# Side-chain recognition between a nanobody and a Corynebacterium peptidase

A loop tryptophan stands out in this site on a peptidoglycan DD-metalloendopeptidase family protein from Corynebacterium. The starting binder, a nanobody, rests against it with both framework and CDR3 side chains. All structures and binding effects here are calculated, and only experiment could confirm them.

Target: MSEESASTDFPGNYVDPGTRSASPSPVLQGFAPPEQDWLPGHRGVDLDIAIGAPIAAAGSGTVHFAGTVAGTPTISINHDGSLRTTYQPVFARVSAGDHVIAGEIIGTLAPPINGEPGLHWGARTGPKTYINPLDLLDEVIIRLKPWD

Starting nanobody: QVQLQESGGGLVQAGGSLRLSCAASGNISINDIMGWYRQAPGKERELVASIDDTGGTDYADSVKGRFTISRDNAKNTVYLQMNSLKPEDTAVYYCAAEDEIIYRRSSYYSDDNYYWGQGTQVTVSS

Folding the sequences together gives this model.
Amino acid sequence: MSEESASTDFPGNYVDPGTRSASPSPVLQGFAPPEQDWLPGHRGVDLDIAIGAPIAAAGSGTVHFAGTVAGTPTISINHDGSLRTTYQPVFARVSAGDHVIAGEIIGTLAPPINGEPGLHWGARTGPKTYINPLDLLDEVIIRLKPWD
Amino acid sequence: QVQLQESGGGLVQAGGSLRLSCAASGNISINDIMGWYRQAPGKERELVASIDDTGGTDYADSVKGRFTISRDNAKNTVYLQMNSLKPEDTAVYYCAAEDEIIYRRSSYYSDDNYYWGQGTQVTVSS
């Protein structure tokens, strides 16, 4: 349903927080939302990014939260529409209320809290509606889906 | 610790309206997502509506256009306005609260940061 050229990949509105591009980081643990929203599950993806590496905002928006939650340094960003992305564990270099652009470095990957390596990257479009954040990388600026 | 107290349930005729309230007390986080769930006899508990700290909402398809969730942050209270009630809406309605950020951690069971009220009965007669 995009109105742009179908045969050309353009930089999308969103990038992978590690590669800062539409090319995804290797995935350590995939998206596996729970059967019921109060049950255990994986509401994002874990990306293979090294401790201390820079972490980028996946898209333009306003920092919703930057701080520590239950011992985990955390950033969340509100984007256009109702989309919010979350990045854990990340030592923030930004603060709540800051405007950021896609690909802007927002912090560095912190050591794992529970021995789970990599960056947990989450995306939601409503309070209980989680999506696979890797699907954001499929939405290039052209209005038509890429053939590749 | 968060405590949730529901009120406003009762018996109502089909086509009628009820307004549920859920007052929250205790250590309430700015990131809390609040919501209403319901469970009819013999059925699984299901989300009805939820609202986040910025006023973003989610609704079950079966209640869209009929139910409205809202919150009053000054009173730490969430409301569910239920219009055009049907017998199928008969259930125990539960208020719930959670900290959005805590539940994003991979491989976690639900923990002590997901809070439930005791429930309030809504019965819609035909």
């Amino acid at each position: 349903m995009s109105e742009e050229s179908a045969s050309t990949d353009f930089p999308g509105n969103y990038v992978d927080p590690g590669t800062r591009s539409a090319s995804p980081s290797p995935v350590l643990q995939g998206f596996a939302p729970p059967e019921q929203d109060w049950l255990p599950g994986h509401r994002g993806v874990d990306l293979d990014i090294a401790i201390g590496a820079p972490i980028a905002a996946a898209g333009s928006g306003t920092v919703h939260f930057a701080g520590t939650v239950a011992g985990t340094p955390t950033i969340s960003i509100n984007h256009d529409g109702s989309l919010r992305t979350t990045y854990q564990p990340v030592f923030a270099r930004v603060s709540a209320g800051d405007h950021v652009i896609a690909g802007e470095i927002i912090g560095t990957l912190a050591p794992p809290i529970n021995g789970e390596p990599g960056l947990h990257w989450g995306a939601r479009t409503g309070p209980k509606t989680y999506i696979n954040p890797l699907d954001l990388l499929d939405e290039v600026i052209i209005r038509l889906k890429p053939w590749d | 610790q968060v405590q949730l107290q529901e009120s406003g349930g009762g018996l109502v005729q089909a086509g009628g309206s009820l307004r549920l309230s859920c007052a929250a007390s205790g250590n309430i986080s700015i990131n809390d997502i609040m919501g209403w769930y319901r469970q009819a006899p013999g059925k699984e508990r299901e989300l009805v509506a939820s609202i986040d700290d910025t006023g973003g909402t989610d609704y079950a398809d079966s209640v869209k256009g009929r139910f409205t969730i809202s919150r009053d942050n000054a009173k730490n209270t969430v409301y569910l306005q239920m219009n055009s009630l049907k017998p199928e809406d008969t259930a125990v309605y539960y208020c719930a609260a959670e900290d959005e950020i805590i539940y994003r951690r991979s491989s976690y069971y639900s923990d002590d940061n997901y809070y439930w009220g005791q429930g309030t009965q809504v019965t819609v007669s035909s």

Numbering runs sequentially along each chain, without an antibody scheme. Every substitution is in the nanobody, and each mutant is compared with the parent, the best design up to that point.

(1) Threonine 57 to methionine in CDR2 accompanies glutamate 100 to tryptophan in CDR3. Thr57 grazes target Pro127, while Glu100 forms salt bridges with target Arg84 and Arg124. Predicted binding is reduced, and the parent stays. The mutant has no reliable pose, plausibly because an indole cannot replace a carboxylate between arginines, although Met57 may contribute.

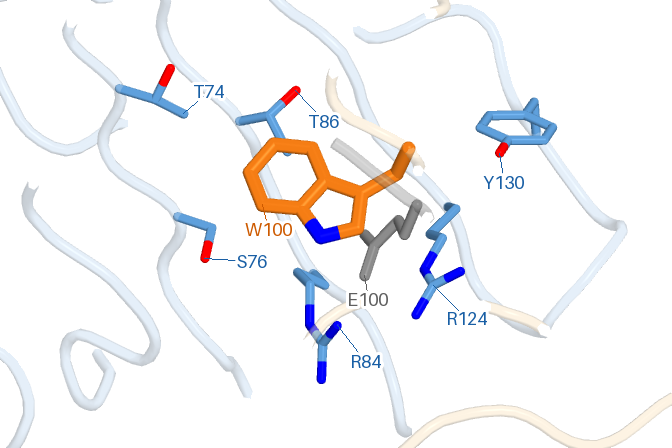
Glutamate 100 to tryptophan near target Arg84, Arg124 and Tyr130, with the old side chain gray, the new one orange and target residues blue. These views use one predicted model apiece and draw its polar contacts as dashes; the text follows the consensus of the predictions, so the two can differ.

(2) In CDR3, tyrosine 103 to leucine is paired with serine 106 to lysine. The old residues only brush target Arg43 and Glu116, respectively. Predicted binding is essentially unchanged, so neither is kept. The Leu103 backbone hydrogen-bonds to target Gln88, and Lys106 skims Gln29 and Gly41. Binder Ile102 loses its packing, so gains and losses may cancel.

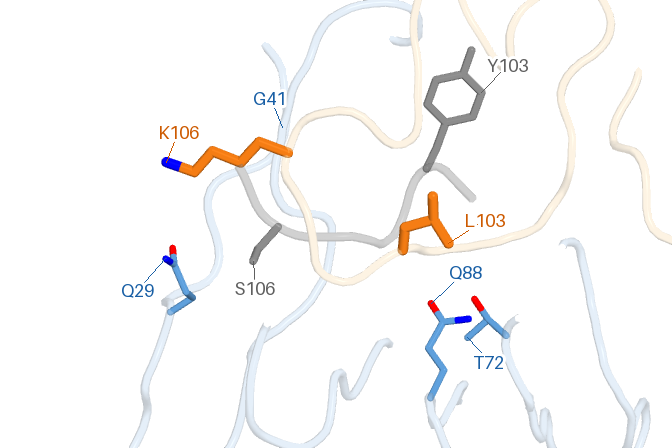
Tyrosine 103 to leucine and serine 106 to lysine near target Gln29, Gly41 and Gln88, with the old binder laid onto the new pose.

(3) This mutant combines threonine 57 to lysine, aspartate 99 to leucine and isoleucine 102 to threonine. Thr57 grazes target Pro127, Asp99 in CDR3 grazes Val69, and Ile102 packs against Val69 and Ala70. Predicted binding is weaker, and the set is dropped. Lys57 remains peripheral, Leu99 makes no lasting contact, and Thr102 scarcely reaches the hydrophobic pair. Lost packing may contribute, though mutant 2 tolerates a similar loss.

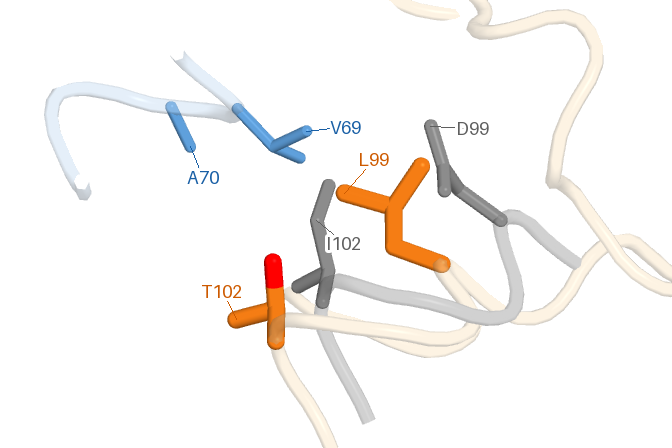
Isoleucine 102 to threonine and aspartate 99 to leucine beside target Val69 and Ala70.

(4) CDR2 receives serine 50 to alanine and aspartate 52 to glutamate. Ser50 lies against target Lys128; Asp52 pairs with Arg124 and rests on Pro127. The parent is retained, with predicted binding about the same. Ala50 packs against target Pro127 and Lys128, and the longer Glu52 reaches both Arg84 and Arg124. Preserving the negative charge probably explains the tolerance.

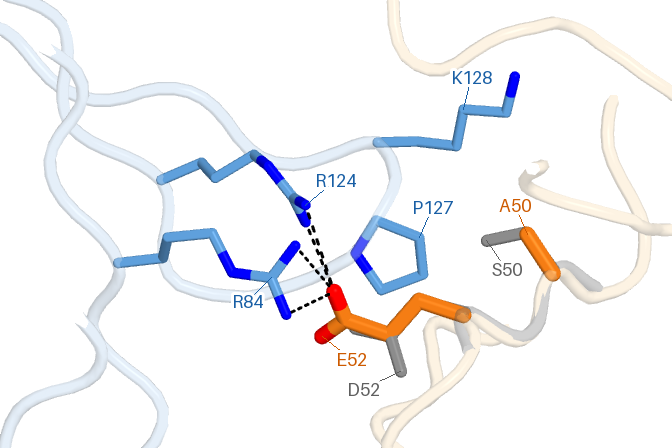
Aspartate 52 to glutamate and serine 50 to alanine with target Arg84, Arg124, Pro127 and Lys128.

(5) Aspartate 52 to leucine joins tyrosine 103 to glutamate and arginine 104 to methionine. Asp52 pairs with target Arg124, and Tyr103 brushes Arg43. Arg104 packs on target Thr86 and bonds to His120 through its backbone, but lies near the like charge of Arg124. Together they are predicted to diminish binding sharply, and none is kept. No dependable pose emerges. The missing Asp52 salt bridge is a likely cause, inseparable here from the CDR3 substitutions.

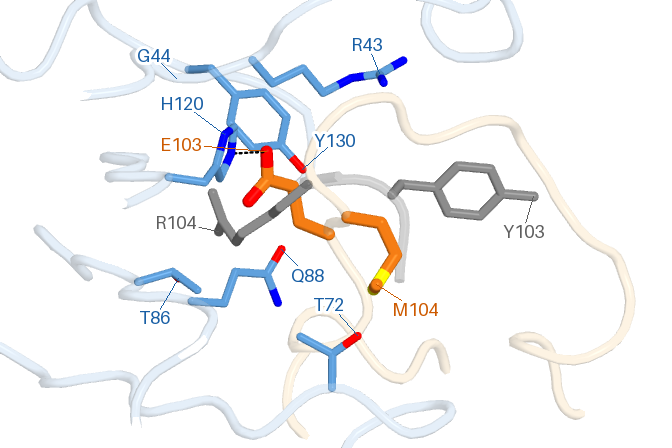
Arginine 104 to methionine and tyrosine 103 to glutamate near target Arg43, Thr86, Gln88 and His120.

(6) The substitutions are asparagine 31 to leucine, aspartate 99 to serine and serine 106 to threonine. Asn31, in CDR1, hydrogen-bonds to target His64; the others lightly touch Val69 and Glu116, respectively. Predicted binding is reduced, leaving the parent in place. Leucine cannot make the side-chain hydrogen bond, but the mutant's pose is too uncertain to establish a cause.

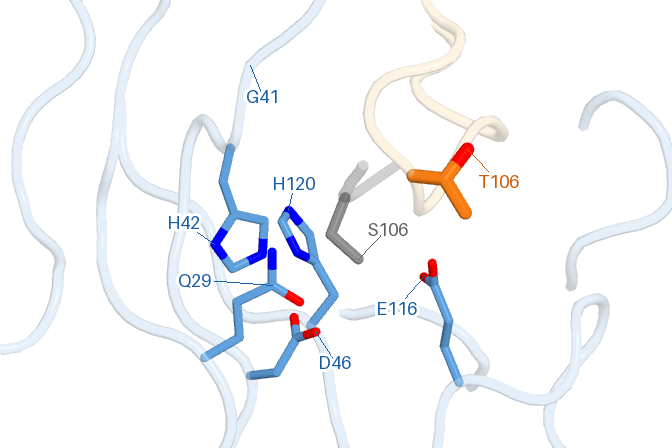
Serine 106 to threonine near target Gly41, His42 and Glu116, with the mutant laid onto the parent's pose.

(7) Aspartate 58 to serine in CDR2 comes with isoleucine 101 to asparagine in CDR3. Asp58 hydrogen-bonds to target Thr129 and the Lys128 backbone, while Ile101 packs against Phe65, Val69 and Thr74. Predicted binding is unchanged, and the parent continues. Ser58 bonds to the target Pro127 backbone instead. Asn101 loses target Phe65 but gains a backbone bond to Gln88, and binder Arg105 pairs with target Glu116. These new polar contacts may offset the losses.

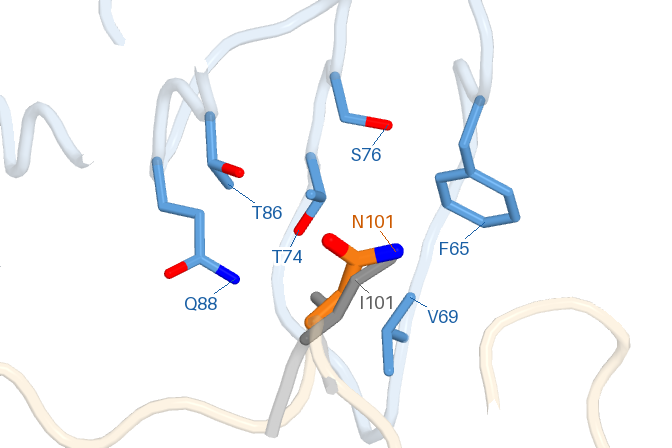
Isoleucine 101 to asparagine among target Phe65, Val69, Thr74 and Gln88.

(8) Isoleucine 101 to leucine is tested with serine 107 to arginine, both in CDR3. Ile101 covers target Phe65, Val69 and Thr74, and Ser107 hydrogen-bonds to Glu116. Predicted binding is improved, and this mutant becomes the parent. Leu101 keeps the packing and adds a backbone bond to target Gln88, while Arg107 merely skims Gln29, Gly41 and His42. Leucine may help by combining that bond with the Phe65 contact that asparagine loses, though its effect is not isolated.

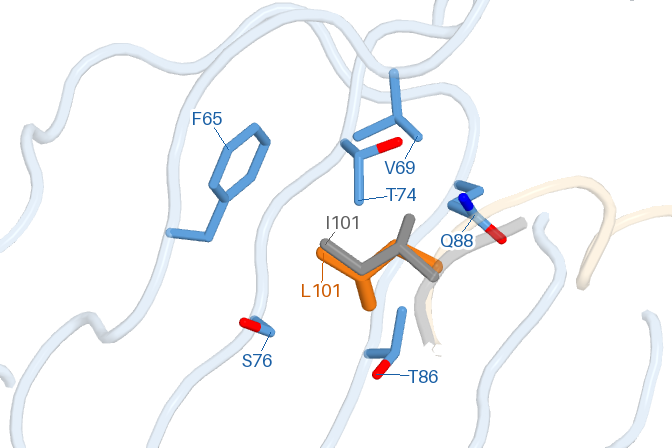
Isoleucine 101 to leucine with target Phe65, Val69, Thr74 and Gln88.

(9) Serine 106 to asparagine and tyrosine 108 to glutamine alter CDR3 residues that graze the target loop from Pro40 to His42. With predicted binding little changed, neither is adopted. Asn106 brushes target Glu116 and Gln108 packs on Pro40, while binder Ile33 loses its packing on target Lys128. These peripheral exchanges seem to balance.

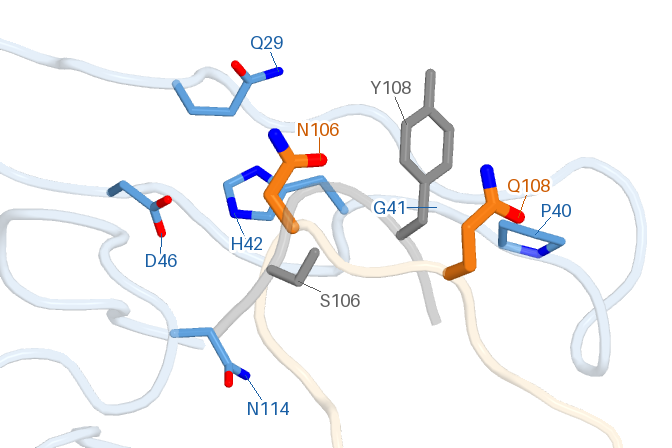
Serine 106 to asparagine and tyrosine 108 to glutamine beside target Pro40, Gly41 and His42.

(10) Threonine 54 to tryptophan in CDR2 accompanies tyrosine 108 to serine. Thr54 just reaches target Arg84, and Tyr108 grazes Pro40 and Gly41. Predicted binding is weaker, so the parent stands. Trp54 spreads over target Arg84, Arg124, Gly126 and Pro127, and Ser108 stays marginal. The pose shifts: binder Asp32 gains salt bridges to those arginines, but framework Tyr37 leaves target Asp37 and Trp38. Added bulk may buy local contact at the framework's expense.

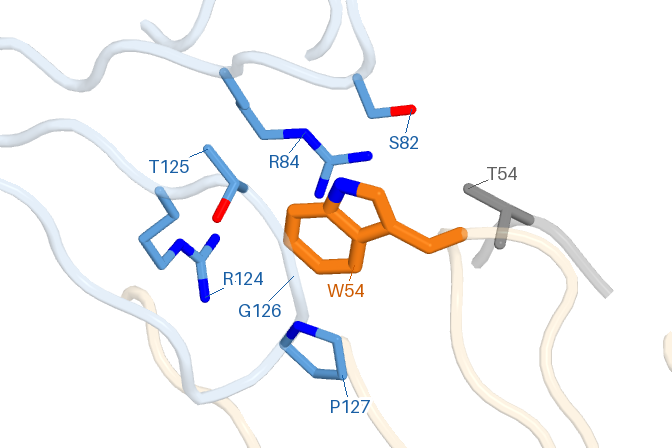
Threonine 54 to tryptophan near target Arg84, Arg124 and Pro127, with the old binder laid onto the new pose.

(11) This mutant carries isoleucine 33 to aspartate in CDR1, serine 50 to isoleucine and aspartate 52 to tryptophan. All three old residues pack on target Pro127 or Lys128, and Asp52 also pairs with Arg124. Predicted binding is greatly reduced, and the mutant is set aside. Asp33 forms salt bridges with target Arg124 and Lys128, Ile50 packs on Pro127 and Lys128, and Trp52 covers Arg84, Arg124 and their neighbors. Binder Asp53, however, loses its bond to target His64. The new contacts apparently cannot replace a well-placed acid at 52, though crowding may also contribute.

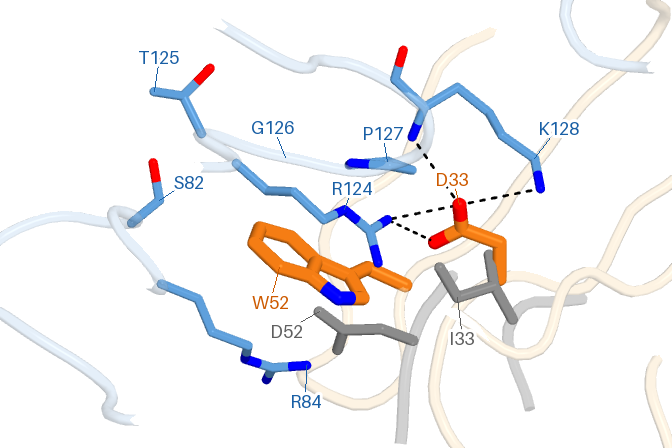
Aspartate 52 to tryptophan and isoleucine 33 to aspartate with target Arg84, Arg124, Pro127 and Lys128.

(12) Aspartate 53 to histidine and aspartate 58 to valine both fall in CDR2. Asp53 bonds to target His64 and pairs with Arg84; Asp58 lies on Gly126 and Pro127 and bonds to Lys128 and Thr129. Predicted binding is much weaker, and both are discarded. The mutant finds no convincing pose. Mutant 7 tolerates serine at 58, so the cause may be the lost acid at 53, valine's lack of a polar group, or both.

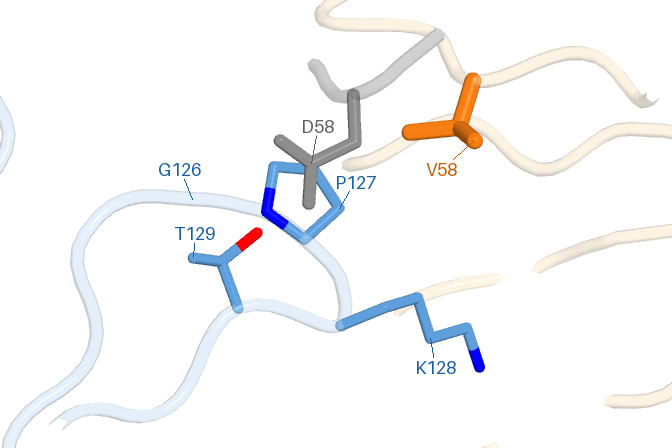
Aspartate 58 to valine beside target Gly126, Pro127, Lys128 and Thr129.

(13) CDR3 takes tyrosine 103 to arginine, arginine 104 to glutamine and serine 106 to glycine. In this parent, Tyr103 grazes target Asn114, Arg104 presses against the like-charged Arg43, and Ser106 brushes Gly41 and His42. The combination is predicted to boost binding and becomes the parent. Arg103 bonds to the target backbone at Asp37, Trp38 and Leu39 and packs on Trp38, although it too lies near Arg43. Gln104 packs against target Thr86, Gln88 and His120 and hydrogen-bonds to His120. Gln104 and Gly106 also pair backbone to backbone with target Arg43 and Gly41, respectively. This network probably outweighs the backbone bonds that binder Arg105 loses, but the credit cannot be divided.

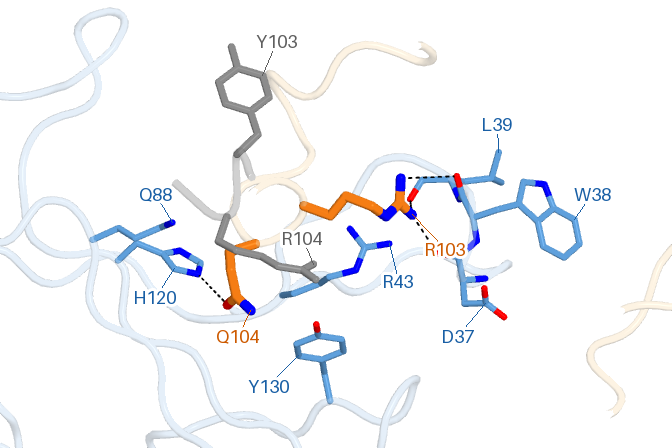
Arginine 104 to glutamine and tyrosine 103 to arginine with target Trp38, Leu39, Arg43, Gln88 and His120.

(14) Glycine 56 to serine in CDR2 is paired with aspartate 111 to glutamate in CDR3. Gly56 grazes target Pro127, and Asp111 has no lasting target contact. Predicted binding is reduced, and the parent is unaltered. Neither new residue gains a contact. Binder Arg103 loses its hold on target Trp38 and Leu39 and approaches the positive Lys128, suggesting an indirect effect on CDR3.

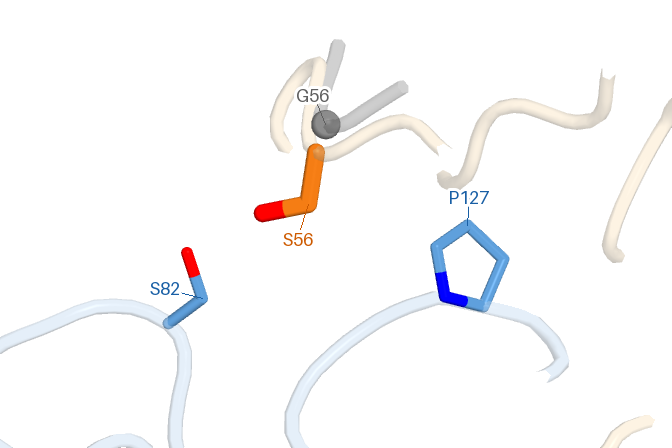
Glycine 56 to serine near target Ser82 and Pro127.

(15) Glycine 56 to serine is now paired with aspartate 99 to asparagine. The old residues lightly touch target Pro127 and Val69, respectively. Predicted binding is stronger, and both substitutions are carried forward. Both new residues remain peripheral. Elsewhere, binder Asp52 gains a salt bridge to target Arg84, Asp53 packs on His64 and Arg105 on His42, while binder Glu100 and Arg103 lose some contacts. The benefit appears indirect, and the contrast with mutant 14 suggests that the partner substitution matters.

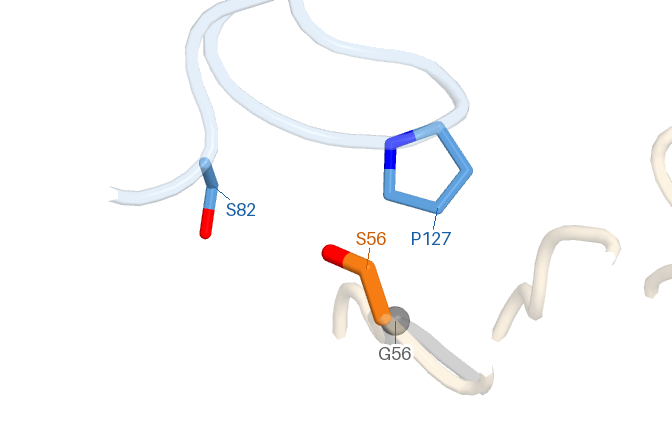
Glycine 56 to serine beside target Ser82 and Pro127.

(16) Aspartate 52 to serine joins arginine 107 to leucine. Asp52 pairs with target Arg84 and Arg124 and rests on Pro127, while Arg107 grazes Gly41. Predicted binding is sharply reduced, and the parent remains. Leu107 packs on target His42; Ser52 keeps Pro127 but loses both salt bridges. Serine is small, so lost charge explains the pattern at 52 better than bulk alone, although position 52 never changes by itself.

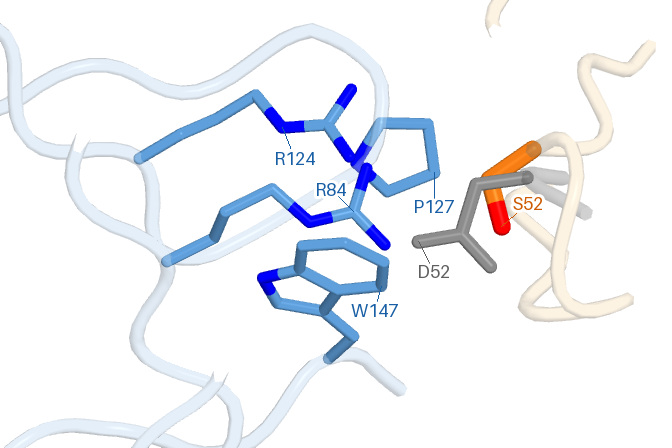
Aspartate 52 to serine with target Arg84, Arg124 and Pro127.

The best design is mutant 15, which carries Ser56, Asn99, Leu101, Arg103, Gln104, Gly106 and Arg107. Its modelled interface is confident, and its predicted binding is far stronger than that of the starting nanobody.

Final nanobody: QVQLQESGGGLVQAGGSLRLSCAASGNISINDIMGWYRQAPGKERELVASIDDTGSTDYADSVKGRFTISRDNAKNTVYLQMNSLKPEDTAVYYCAAENELIRQRGRYYSDDNYYWGQGTQVTVSS

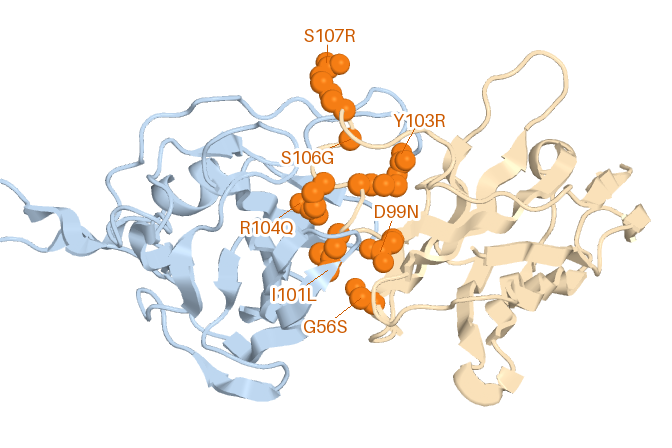
The final complex, with the target pale blue, the binder pale orange and side chains that differ from the start as orange spheres.

The predictions favor acids at binder positions 52, 53 and 100, facing the target's Arg84 and Arg124. The evidence is best at 52, where aspartate or glutamate serves, and every mutant lacking an acid there has much weaker predicted binding. Position 58 appears to suit a small hydrogen-bonding side chain beside target Pro127 to Thr129.

In CDR3, they favor Leu101 and Ile102 on the hydrophobic patch around target Val69, a neutral Gln104 against His120, and Arg103 and Gly106 bonding to the target backbone between Trp38 and Arg43. Binder Tyr37, Arg45, Tyr114 and Trp116 surround target Trp38, and binder Glu98 pairs with target Lys128, though none of these positions is varied. The predictions argue against neutralizing the acids that face the arginines, and against tryptophan at binder positions 52, 54 or 100, where even broad new contact accompanies weaker predicted binding.